Side-chain replacements in a minibinder against an archaeal fumarate hydratase

Target, archaeal fumarate hydratase (possibly a single domain): MAVRLRTPLGEEDILTLRAGDVVHLSGTVYTARDSAHRKILELAGKGELPLDLEGAVIYHCGPVVRKGCGGYEVVSAGPTTSARMNRYLEGILPLGVRGIIGKGGMNPAPFKGRAVYFAFTGGAGSLAAKSIKKVREVLWLDELGTPEAVWVLEVEDFPLLVAIDANGSSLYGR

Starting minibinder: MEYPDITPEKSRALVDKLVAAGLSEKQAEELVVDGVAMIIDYIDEMRKRRERGESTSQSFFEFFR

Every structure and binding outcome here is a prediction from modeled complexes, not a measurement.

Predicted binding for the V33L variant is far weaker than for the starting design. Val33, in the binder's second helix, rests against the target's Leu171 and Tyr172. With leucine the complex cannot be placed reliably, which suggests little room for a longer side chain. The start remains the working design.

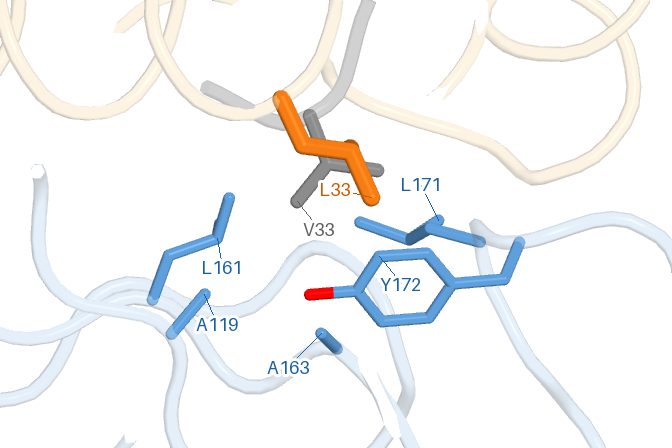
V33L near the target's Leu161, Leu171 and Tyr172, with the old side chain gray, the new one orange and target residues blue. Throughout, dashed lines are the polar contacts of just the one model drawn; the text goes by what most predictions agree on, which may be fewer bonds.

With V36L, the binder is predicted to grip the target much worse. Val36, a turn further along, touches the target's Leu161, and the leucine variant finds no dependable binding position. The extra carbon may crowd a close hydrophobic fit, and Val36 stays.

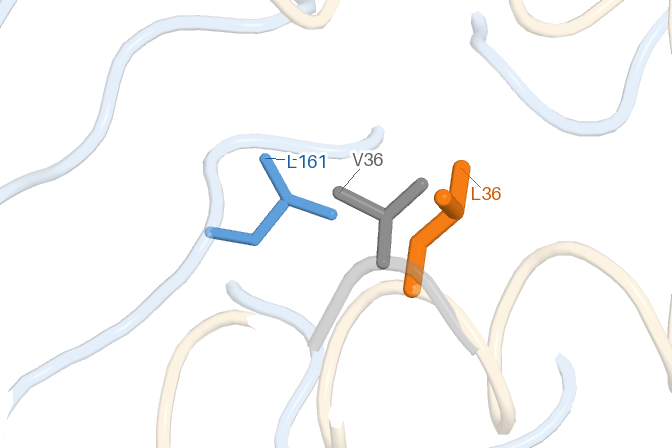
V36L laid onto the earlier pose, beside the target's Leu161.

M38Y is likely a large setback. Met38, also in the second helix, lies against the target's Thr121. No trustworthy complex emerges with tyrosine, perhaps because a rigid ring cannot adapt to this loop as methionine can. Met38 stays.

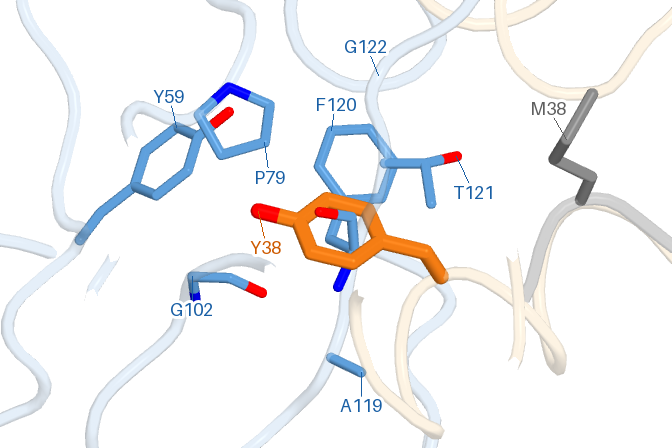
M38Y laid onto the earlier pose, near the target's Phe120, Thr121 and Gly122.

The combined effect of I6G, A37E and F63L is sharply reduced predicted binding, with the placement left uncertain. Ile6, in the binder's opening loop, covers the target's Gly20 and Leu171. Ala37 in the second helix grazes the target's Ala119, Thr121 and Leu161, and Phe63 in the third skims its Ala124 and Gly125. Losing the isoleucine side chain or burying a charge could each be costly, but the effects cannot be separated. None is kept.

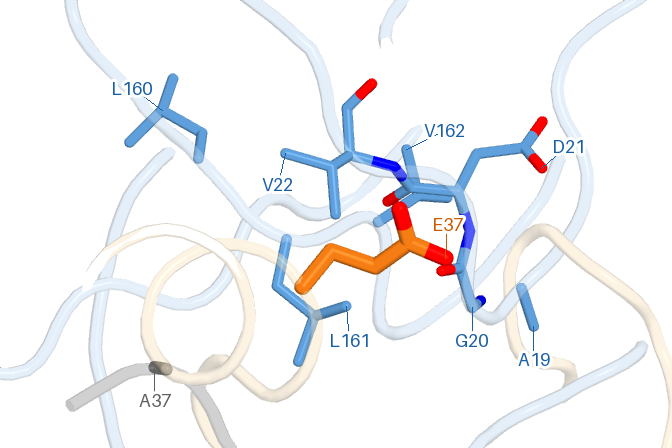
A37E laid onto the earlier pose, with the target's Val22, Leu160 and Leu161.

V33T is expected to weaken binding greatly, and no reliable arrangement is found. Threonine keeps valine's shape but offers a hydroxyl where a methyl faced the target's Leu171 and Tyr172. Taken with V33L, this suggests the site needs both compactness and nonpolar character. Val33 stays.

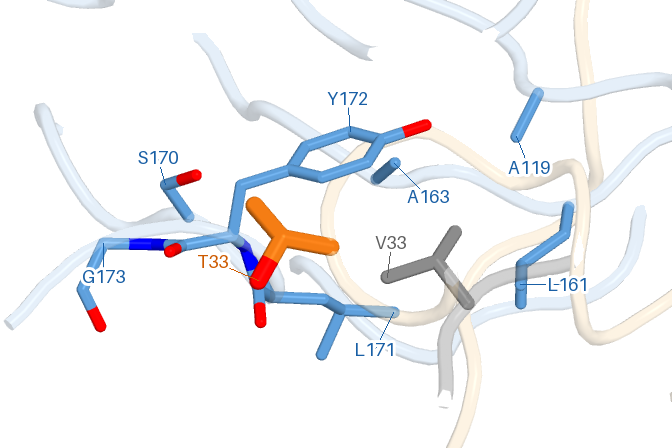
V33T laid onto the earlier pose, near the target's Leu171 and Tyr172.

Predicted binding for the Y3I, I40M and D41N variant falls far below the working design's. In the opening loop, Ile3 keeps tyrosine's contact with the target's Val22 but loses its hydrogen bond to His24. In the second helix, Met40 retains the target's Val22 and Leu161 and adds Pro159 and Leu160, while Asn41 meets Phe120 and Leu127 as aspartate did. The lost bond may contribute, though no replacement is isolated. All are dropped.

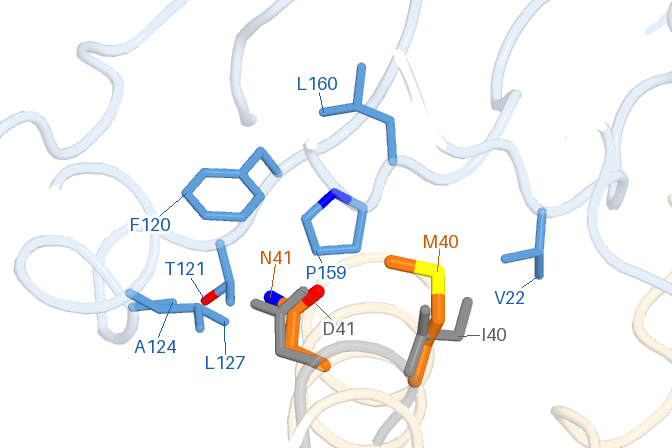
D41N and I40M among the target's Val22, Phe120, Leu127 and Pro159.

With D41L, the modeled grip improves. Asp41 holds a charge against the target's hydrophobic Phe120 and Leu127, whereas leucine meets Phe120 and Pro159, probably a better chemical match. Elsewhere, the binder's Asp34 gains a hydrogen bond to the target's Thr121, while binder Asp44 and Phe64 leave target Pro159 and Gly123, respectively. D41L enters the working design.

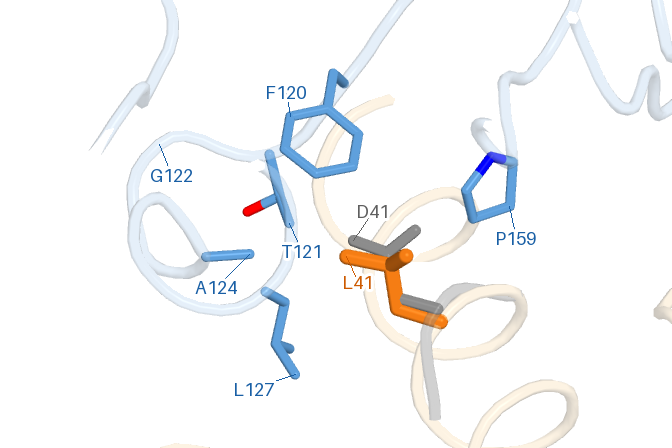
D41L beside the target's Phe120, Leu127 and Pro159.

E29I, D34H and M38L together are likely a major setback. In the second helix, Glu29 leans on the target's Tyr172, Asp34 hydrogen-bonds to its Thr121, and Met38 touches that same threonine. The variant has no credible docked position, so the loss cannot be traced to a particular contact. The working design is unchanged.

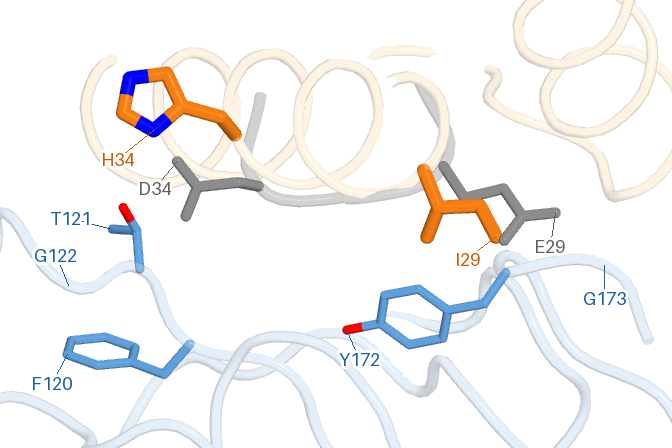
D34H and E29I laid onto the earlier pose, near the target's Thr121 and Tyr172.

P8H lowers predicted engagement of the target. Pro8, in the first helix, nestles against the target's Ala19 and Leu171; histidine trades these for Arg174. The binder's Ser11 also loses its contact and backbone hydrogen bond with the target's Leu171. New contacts from binder Arg12 to target Arg174 and binder Leu41 to target Leu127 apparently do not compensate. Pro8 stays.

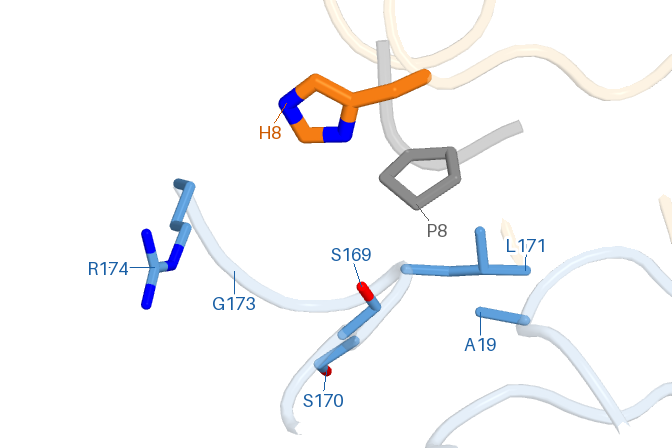
P8H near the target's Ala19, Leu171 and Arg174.

D34N is expected to leave binding about as it is. Asparagine preserves aspartate's contact and hydrogen bond with the target's Thr121, and the binder's Leu41 picks up the target's Leu127. The negative charge therefore seems dispensable here. The working design keeps Asp34.

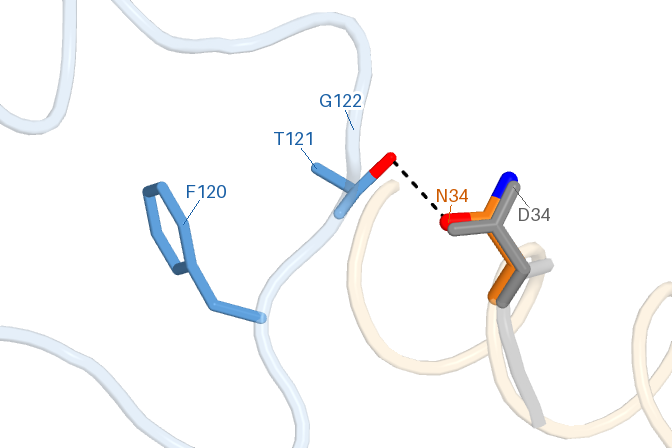
D34N beside the target's Phe120, Thr121 and Gly122.

Binding for the E30D, D34H and D44N variant is computed to be far weaker, and the binder shifts on the target. Position 30 moves from the target's Gly104 to a hydrogen bond with His24. His34 abandons the target's Thr121 for Val22, Pro159 and Leu160, bonding to the backbone of Val23 and Leu160. Asn44 loses aspartate's bond to the target's His24, and the binder's Ile6 leaves the target's Gly20 and Leu171. Which replacement drives the shift is unclear, and none is kept.

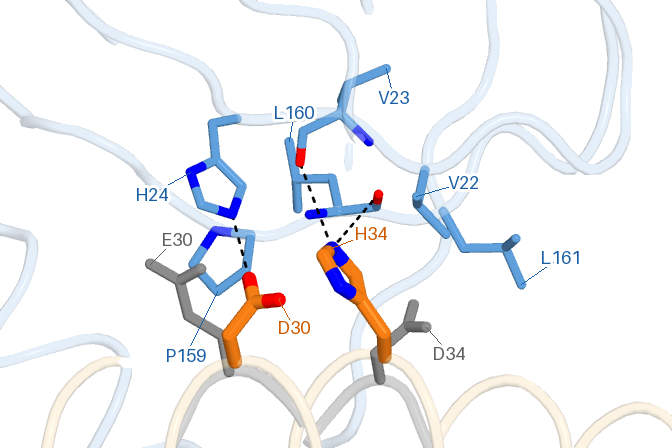
D34H and E30D near the target's Val22, His24 and Leu160, with the old binder laid onto the new pose.

With E29Q, I40F and F63Y, the predicted grip is much worse. Gln29 stays against the target's Tyr172 and adds a bond to its backbone, Phe40 retains the target's Val22 and Leu161, and Tyr63 touches its Leu127 as Phe63 now does. However, the binder's Tyr3 loses its bond to the target's His24, and binder Ile6 leaves target Leu171. The bulkier Phe40 might displace the opening loop, but it is not tested alone. The set is dropped.

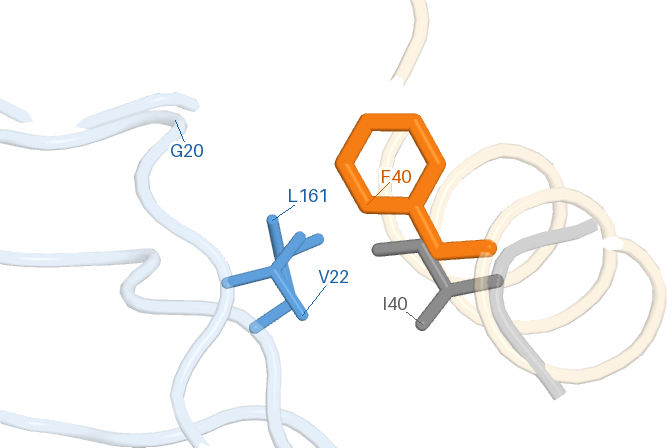
I40F near the target's Gly20, Val22 and Leu161.

A37V is likely an improvement. Alanine only brushes the target's Ala119, Phe120, Thr121 and Leu161, while valine settles against them all, apparently filling spare hydrophobic space. The binder's Leu41 also gains the target's Leu127, although binder Asp34 loses its contact and bond with target Thr121. A37V joins D41L in the working design.

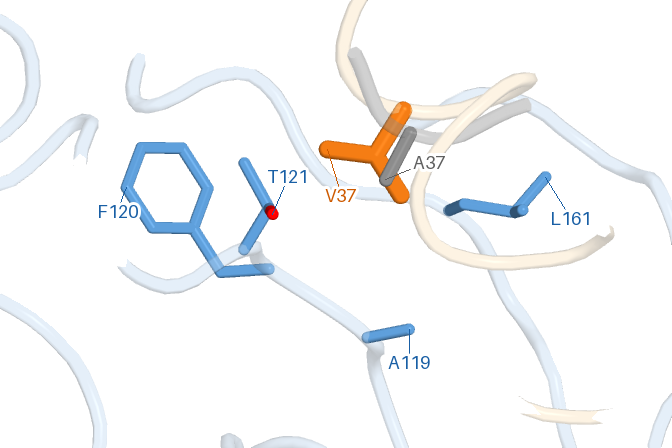
A37V among the target's Ala119, Phe120, Thr121 and Leu161.

M1L, S11A and I43V jointly increase predicted engagement. Binder positions 1 and 43 have no consistent target contact before or after. Ala11, in the first helix, still touches the target's Leu171 but gives up serine's bond to its backbone, while the binder's Asp34 regains its bond to the target's Thr121. These contacts do not clearly explain the gain, and no single replacement can be credited. All three are carried forward.

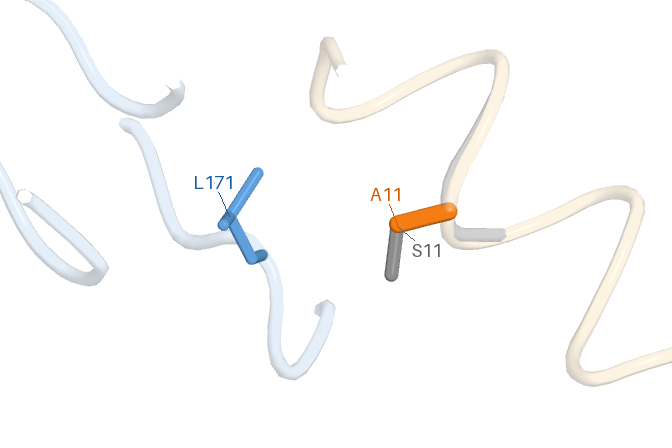
S11A beside the target's Leu171.

I6Y, V37M and D44E together are expected to weaken binding considerably. Tyr6 only skims the target's Ala19, Gly20 and Leu171, where isoleucine sat firmly against the latter two. Met37 exchanges the target's Ala119 for Leu160, and Glu44 keeps the bond to the target's His24 while adding contact with it. The larger side chains may fit poorly, but their shares are unknown. None is kept.

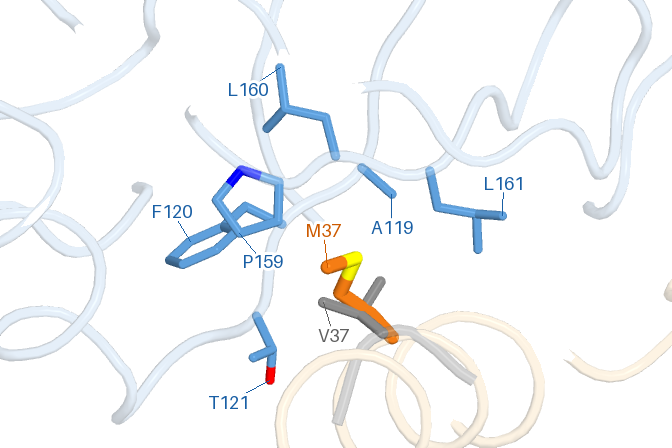
V37M near the target's Ala119, Phe120, Leu160 and Leu161.

Predicted binding for the Y3I variant is lower than for the working design. Tyr3 lies against the target's Met1, Ala2 and Val22 and hydrogen-bonds to its His24; isoleucine keeps just a glancing touch on Val22. Both the ring's reach and its hydroxyl probably help, consistent with the earlier variant containing Y3I. Tyr3 stays.

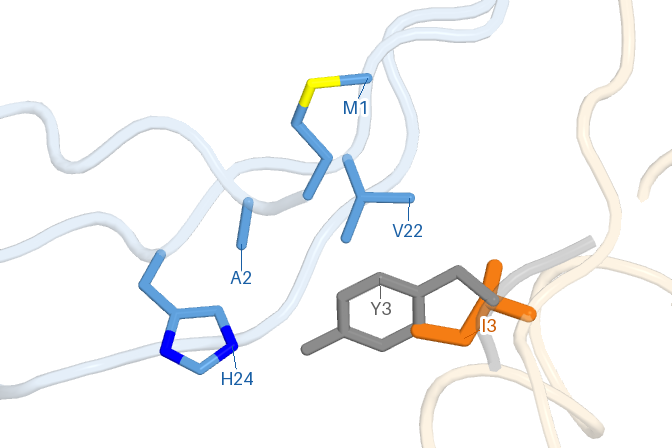
Y3I near the target's Met1, Ala2, Val22 and His24.

The best design carries M1L, S11A, A37V, D41L and I43V. It is predicted to bind far better than the start, with a confidently modeled interface.

Final minibinder: LEYPDITPEKARALVDKLVAAGLSEKQAEELVVDGVVMIILYVDEMRKRRERGESTSQSFFEFFR

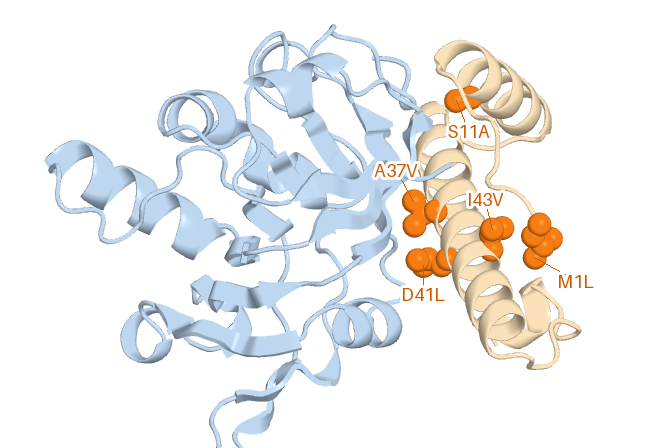
The final complex, with the target pale blue, the binder pale orange and side chains differing from the start as orange spheres.

The predictions favor a closely fitted hydrophobic face on the binder's second helix: Val33 against the target's Leu171 and Tyr172, Val36 against Leu161, Val37 against Ala119, Phe120, Thr121 and Leu161, and Leu41 against Phe120, Leu127 and Pro159. Flexible Met38 suits the target's Thr121, as does either aspartate or asparagine at binder position 34. Near the binder's N-terminus, they favor Tyr3 reaching the target's Val22 and His24, and Pro8 against its Ala19 and Leu171. Binder Ile6 and Ile40 add nonpolar contacts and Asp44 bonds to the target's His24, though these positions are only changed in combinations.

The predictions argue against leucine at binder positions 33 and 36, a hydroxyl at 33, tyrosine at 38, aspartate at 41, histidine at 8 and isoleucine at 3. Added bulk appears useful where space remains, as in going from alanine to valine at 37, and costly where the fit is already close.